Redesigning a nanobody against an MmcQ/YjbR family protein

The surface this nanobody covers is a set of strands, flanked by loops and short helical stretches, that mixes basic side chains with aromatic and aliphatic ones. It belongs to an MmcQ/YjbR family DNA-binding protein from an unclassified Mumia.

Target sequence: MAVIDDVRSLGSELERSYEVYVRGRLKFRVKQIVYVAFSLDERVMGFGFPKEERAGLVASAPNTFHLPSESDMRFSWVHADLAALDPREARELVVDAWRMVVPQKVSRAYDLIHPHGPG

Starting nanobody: QVQLQESGGGLVAAGGSLRLSCAASGNNLSIIDGGWYRQAPGKERELVASIDWFGETEYADSVKGRFTISRDNAKNTVYLAMASLKPEDTAVYYCAAEVVISGSGPGDLLFGIDYWGQGTQVTVSS

The two are predicted to dock like this:
Amino acid sequence: MAVIDDVRSLGSELERSYEVYVRGRLKFRVKQIVYVAFSLDERVMGFGFPKEERAGLVASAPNTFHLPSESDMRFSWVHADLAALDPREARELVVDAWRMVVPQKVSRAYDLIHPHGPG
Amino acid sequence: QVQLQESGGGLVAAGGSLRLSCAASGNNLSIIDGGWYRQAPGKERELVASIDWFGETEYADSVKGRFTISRDNAKNTVYLAMASLKPEDTAVYYCAAEVVISGSGPGDLLFGIDYWGQGTQVTVSS
Repeated sequence: MAVIDDVRSLGSELERSYEVYVRGRLKFRVKQIVYVAFSLDERVMGFGFPKEERAGLVASAPNTFHLPSESDMRFSWVHADLAALDPREARELVVDAWRMVVPQKVSRAYDLIHPHGPG
Repeated sequence: QVQLQESGGGLVAAGGSLRLSCAASGNNLSIIDGGWYRQAPGKERELVASIDWFGETEYADSVKGRFTISRDNAKNTVYLAMASLKPEDTAVYYCAAEVVISGSGPGDLLFGIDYWGQGTQVTVSS
């Protein structure tokens, strides 16, 4: 079962990434792009995810993954209950969301340093 | 381009109620975190209530049980229902929200910027 502390360090360790709290809620950003956001109680993680693939993700584990509200479907975004993830799954989701917001050369540099993923 | 417009302030008798609204104007946007702050003369601005993208709320102790924050995602609007108002609630109330906007980059990424409204006066008479 994942908790926010399984992914928290990635928010500052991934290249170009930083953490910010807004009204008590933690977010990971590159420049002004929010690629991960947490609920106030830190049990729900929102993360960047391709719009074309998210219906399949939710269908594969509907107790874990949830679509955003109807008005927010325009964004490449999904919600997950952290407790329903393994810590490695949670870290992989964060890294993959980060890949969407950095240049390919930055993403590929990460692969050279982490050939087996985020651990 | 994004503006937060507060409405619903005014003069009300003690024990009365008001409902504040904060609407975000613009295209292809959502409020992800919203909050109401207040500032009385000679005091620092304080967070009164907040609501996140996931619907979780937080309140200042001074307003718990009397105020309710809510949101309507389709209207990009955050509300503050204020009941059992006291003279101590007299202040300028400000809406603030982190707004995400799609379309500046590939894949409808979430560009998050924090915006503030101009404020609306709430005056509670004894």

Numbering is sequential along each chain, not by an antibody scheme. All structures and binding changes here are computed, and none is confirmed by measurement. Each trial makes substitutions in the incumbent, the best binder so far, which only a predicted gain replaces.

Trial 1. What does S30->D/D114->T do?

Result: A large predicted loss, with no reliable pose. In the incumbent, CDR1's S30 hydrogen-bonds to target D72 and R74, and CDR3's D114 salt-bridges target R23. Aspartate may repel D72, while threonine cannot supply the charge pair.

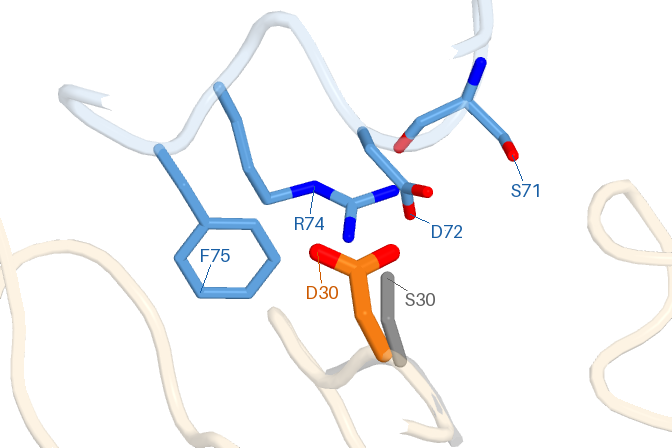
S30->D, overlaid on the incumbent's pose, near target D72, R74 and F75, with the old side chain gray, the new orange and the target blue. Dashes in these pictures mark polar contacts in a single prediction; a bond that most other predictions lack is treated as absent in the text.

Trial 2. How does L29->A/D52->N fare?

Result: It is predicted to bind far more weakly, and its placement is uncertain. Binder L29 offers target R74 a backbone hydrogen bond, which alanine could also make. CDR2's D52 salt-bridges target R25, so neutralizing it is the likelier, though unisolated, cause.

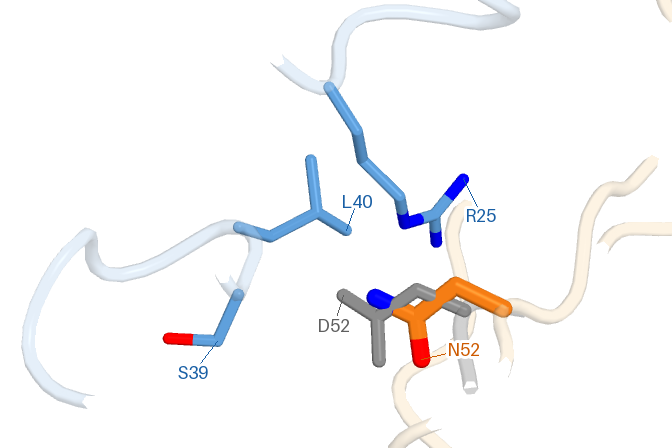
D52->N near target R25, S39 and L40.

Trial 3. What follows from G103->V/F111->R in CDR3?

Result: A predicted gain, and both substitutions carry forward. Valine grazes target I33, where glycine had no lasting contact. Position 111 moves from target I33 to Q32, a polar neighbor that plausibly suits arginine.

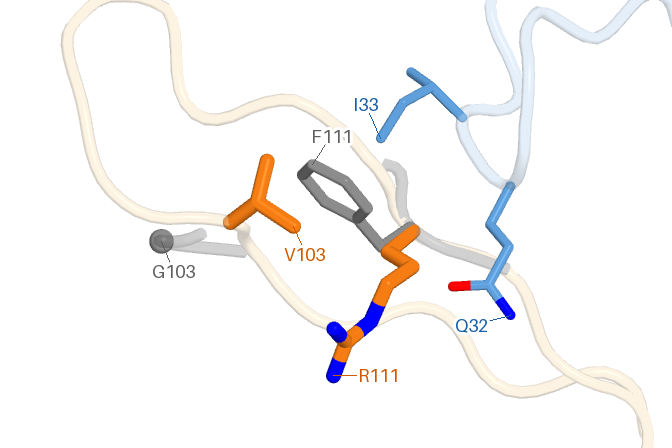
F111->R and G103->V beside target Q32 and I33.

Trial 4. What about S30->N/S102->A?

Result: This is expected to reduce affinity sharply. Asparagine keeps serine's contacts and adds a hydrogen bond to the backbone of target S71, while alanine still rests on target F75. Binder I32 leaves target K27, but the contacts hardly explain so large a drop.

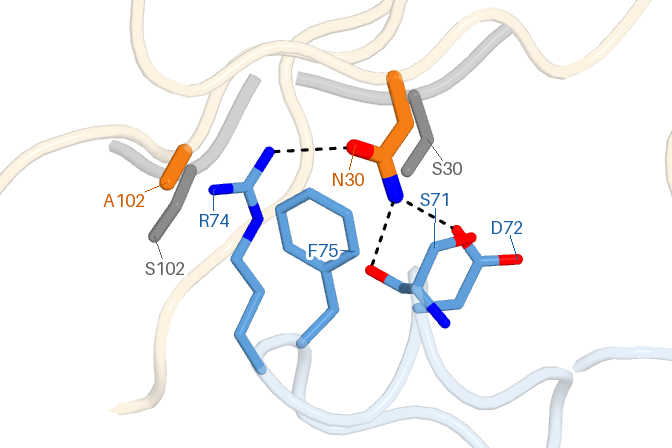
S30->N and S102->A with target S71, D72, R74 and F75.

Trial 5. How does N28->L/L29->A/S102->I compare?

Result: Another large predicted loss. Position 28 remains peripheral, 29 keeps its backbone bond to target R74, and isoleucine touches both R74 and F75 on the target. These modest changes leave the cause unclear.

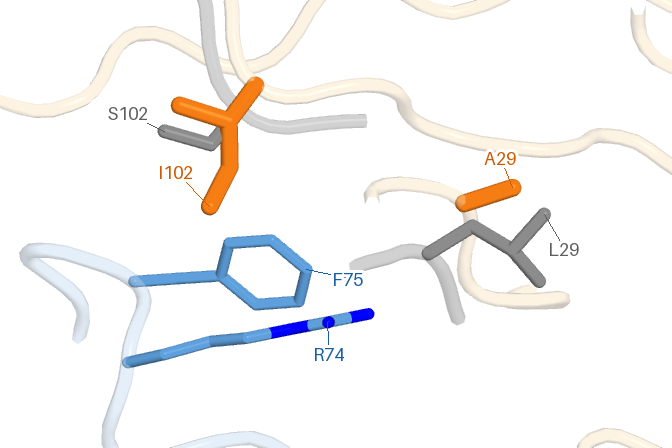
S102->I and L29->A near target R74 and F75.

Trial 6. What happens with L29->V/E58->R/G112->K?

Result: Predicted binding weakens greatly, and no pose is trustworthy. Binder L29 bonds to target R74 through its backbone, E58 lies against target L40, and G112's backbone bonds to target R29 and Q32. Lysine may crowd that close pairing, and both new positive charges may suit this basic surface poorly.

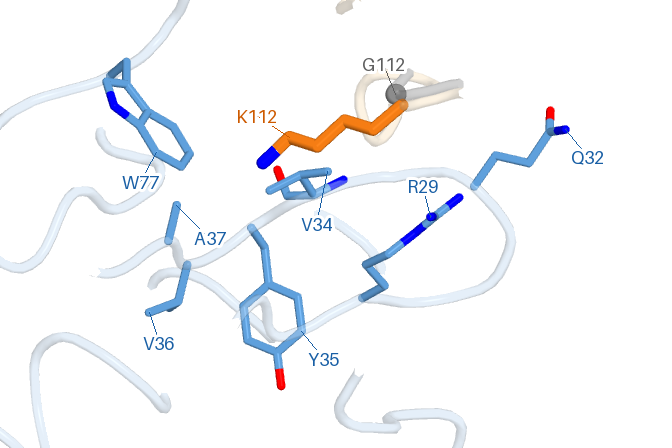
G112->K, overlaid on the incumbent's pose, near target R29, Q32 and V34.

Trial 7. Does N28->P/I51->V change anything?

Result: Yes, it is predicted to bind much more weakly. Proline loses asparagine's faint contact with target R74 and F75, valine grazes target R25 as isoleucine did, and binder I32 leaves target K27. Proline might distort CDR1, but the contacts settle little.

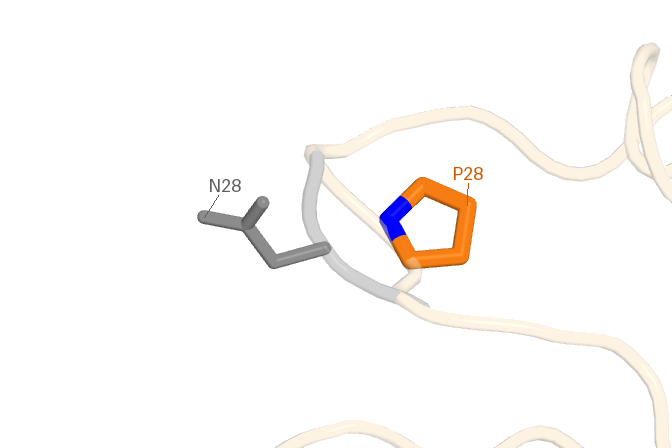
N28->P, with the incumbent overlaid on the new pose and no target residue near enough to draw.

Trial 8. What does A96->P/D114->Y do?

Result: A steep predicted loss, without a dependable pose. Both incumbent residues meet target R23, A96 lightly and D114 through a salt bridge. Tyrosine removes the charge, and proline may disturb the base of CDR3.

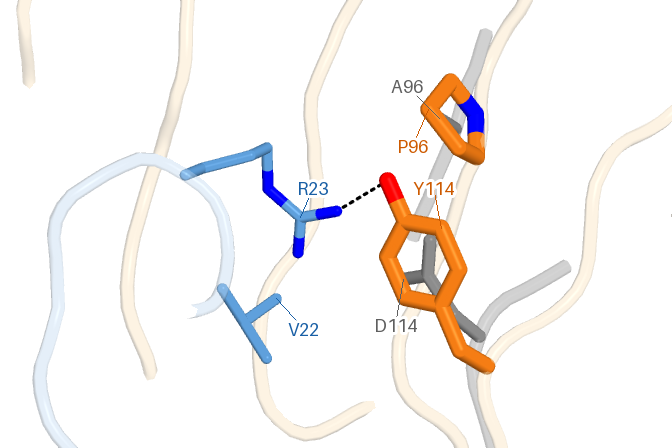
D114->Y and A96->P near target V22 and R23.

Trial 9. How does D108->N/L110->F fare?

Result: Expected affinity falls sharply. Position 108 loses its salt bridge to target K51 and its backbone pairing with target S76. Phenylalanine still contacts target V34, F75 and W77, but without leucine's backbone bond to V34. This stretch of CDR3 appears to loosen.

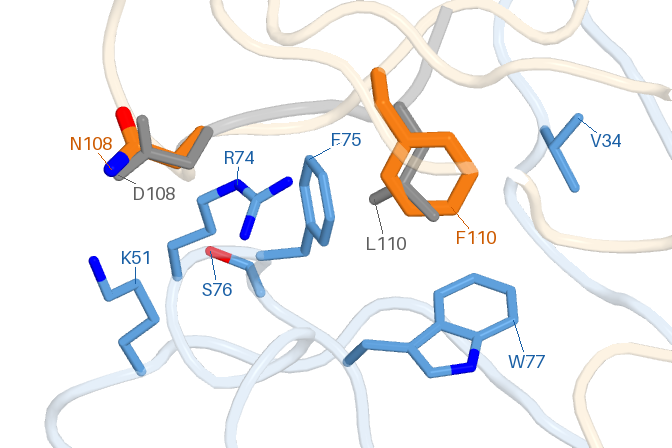
L110->F and D108->N among target V34, K51, F75, S76 and W77.

Trial 10. And E56->D/L109->M?

Result: A predicted loss. Aspartate adds contacts with target L40 and the backbone of target D41, yet still puts a negative charge beside D41. Methionine covers target I33 and V101 as leucine did. Binder D108 loses its backbone pairing with target S76, which may contribute.

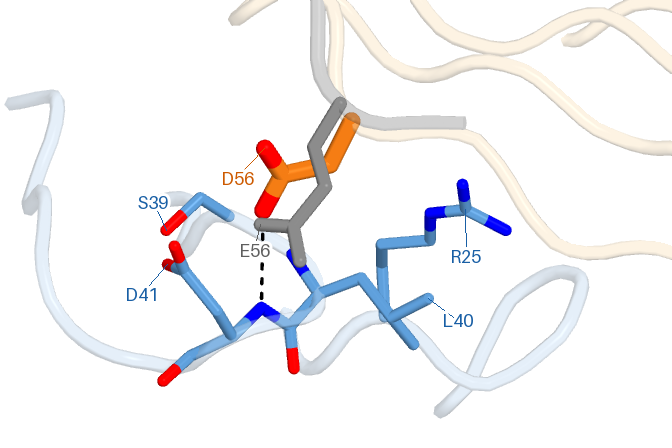
E56->D beside target R25, L40 and D41.

Trial 11. What comes of G35->S/A96->W/G112->W?

Result: The variant is predicted to bind far more weakly and finds no convincing pose. Binder G35 and A96 lie at the edge of target R23, while G112 bonds to target R29 and Q32. These small residues may leave no room for larger replacements.

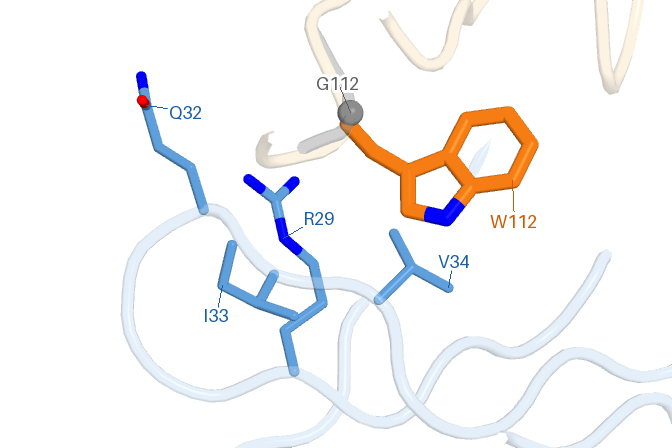
G112->W, overlaid on the incumbent's pose, near target R29, Q32, I33 and V34.

Trial 12. What is the effect of E58->Q/R111->S?

Result: A large predicted loss. Glutamine keeps the contact with target L40 but drops a negative charge. Serine only brushes target Q32 and I33, probably too short to replace arginine's packing on Q32.

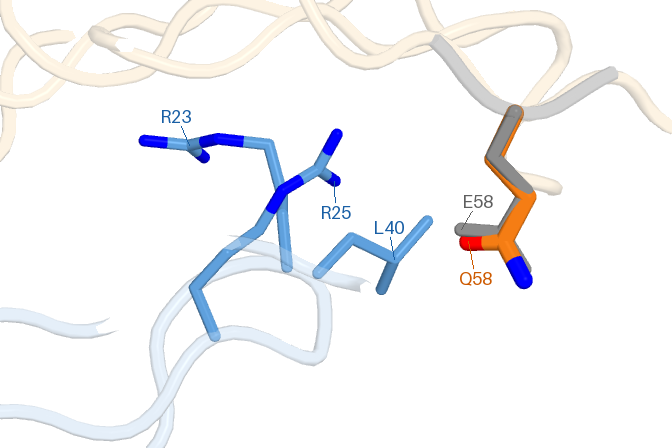
E58->Q near target R23, R25 and L40.

Trial 13. How does S30->N/E56->V/E58->D compare?

Result: It is expected to enhance affinity and becomes the incumbent. Asparagine again reaches the backbone of target S71, and aspartate stays on target L40. Valine keeps the backbone bond to target R25 while removing the like charge beside target D41. That relief is a plausible contributor, especially as S30->N also appeared in trial 4's predicted loss.

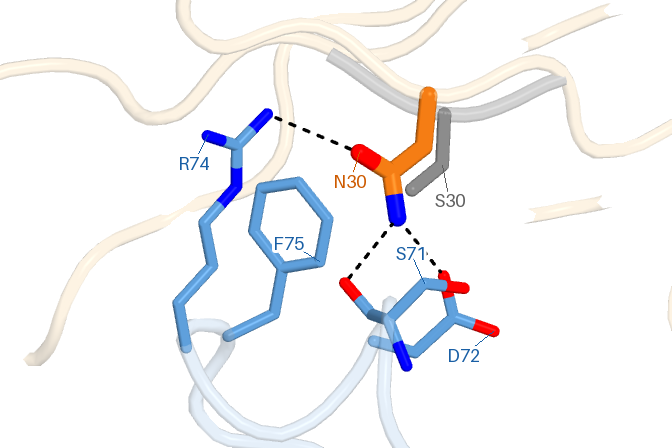
S30->N with target S71, D72, R74 and F75.

Trial 14. What does L29->I/W53->E/D114->E do?

Result: It is predicted to bind more tightly, and all three are kept. Isoleucine loses the backbone bond to target R74, while E114 preserves the salt bridge to target R23. Binder E53 trades tryptophan's contacts with target A37 and D72 for hydrogen bonds to target W77 and H79. These may outweigh its like charge near D72, though no substitution is isolated.

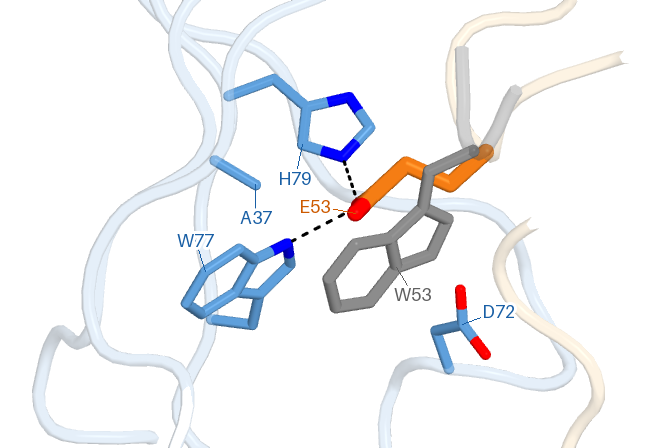
W53->E among target A37, D72, W77 and H79.

Trial 15. What about P106->L/L110->I?

Result: Predicted binding is essentially unchanged, so the incumbent stays. Neither residue at 106 holds a target contact. Isoleucine, similar in size to leucine, keeps the backbone bond to target V34 and the packing against target F75 and W77.

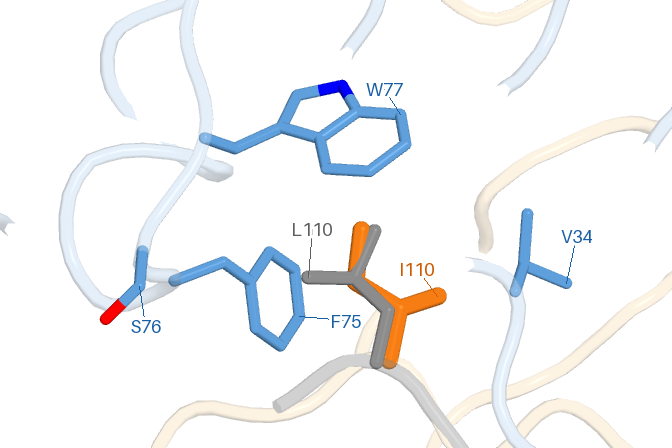
L110->I beside target V34, F75 and W77.

Trial 16. How does S102->A/P106->L/L110->I fare?

Result: Again there is no appreciable predicted change. Positions 106 and 110 behave as in trial 15, and alanine gives up serine's hydrogen bond to target R74. That bond therefore seems dispensable in this background.

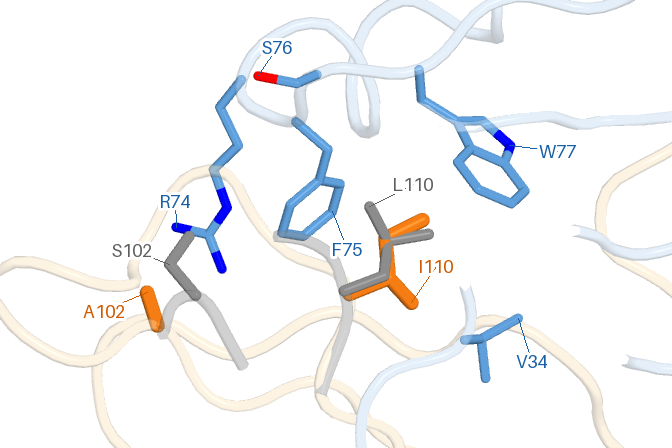
L110->I and S102->A near target V34, R74, F75 and W77.

Trial 17. What follows from I101->D/D108->H?

Result: This is expected to reduce affinity. Position 101 stays clear of the target. Histidine keeps the backbone pairing with target S76 but offers target K51 a hydrogen bond instead of a salt bridge, probably a weaker link. Target R25 also switches its salt bridge from binder D52 to D33.

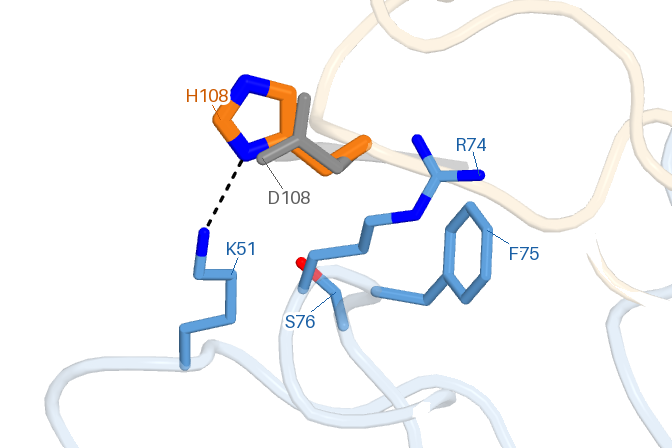
D108->H beside target K51, F75 and S76.

Trial 18. What happens with N30->W/A97->W/E114->D?

Result: A large predicted loss. W30 lies against target S71, R74 and F75 but forfeits the hydrogen bonds to target D72 and R74, a likely cost. W97 only grazes target R23, as alanine did, and D114 retains its salt bridge. Binder Y37 and G112 lose hydrogen bonds to target R23 and R29, respectively.

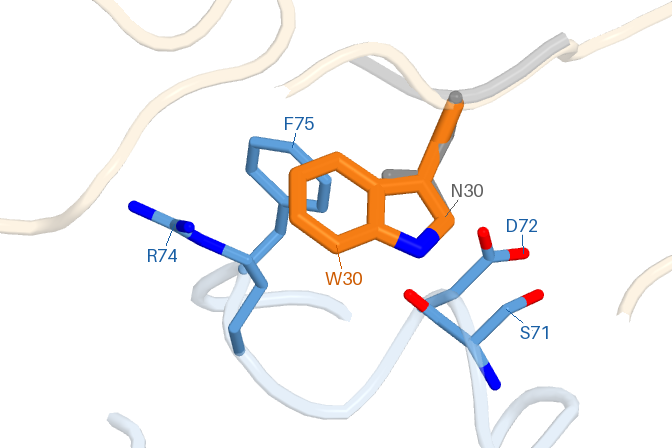
N30->W among target S71, D72, R74 and F75.

The best design is trial 14's, carrying L29->I/S30->N/W53->E/E56->V/E58->D/G103->V/F111->R/D114->E. It is predicted to bind far more tightly than the start, with a confidently modelled interface.

Final nanobody: QVQLQESGGGLVAAGGSLRLSCAASGNNINIIDGGWYRQAPGKERELVASIDEFGVTDYADSVKGRFTISRDNAKNTVYLAMASLKPEDTAVYYCAAEVVISVSGPGDLLRGIEYWGQGTQVTVSS

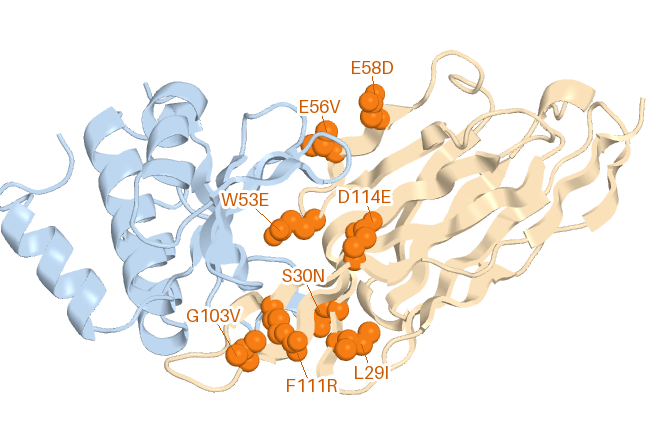
The final complex, target pale blue and binder pale orange, with substituted side chains as orange spheres.

The predictions favor meeting this target's basic residues with acids: binder 114 for R23, 52 for R25 and 108 for K51. Binder D33 and E98, never varied, pair with target K27, and E98 also with R29. Hydrophobic contact comes from the unvaried binder F54, against target A37, F38 and V44, from L109, against target I33 and V101, and from leucine or isoleucine at 110, against target F75 and W77.

They also favor a small, neutral hydrogen-bonding residue at binder 30, glutamate at 53, valine at 56 beside target D41, an acid at 58, arginine at 111 against target Q32, and glycine at 112. They discourage removing salt-bridging acids, enlarging small residues near target R23, and disrupting CDR3's backbone bonds to target Q32, V34 and S76. Because substitutions came in groups, these preferences remain inferences.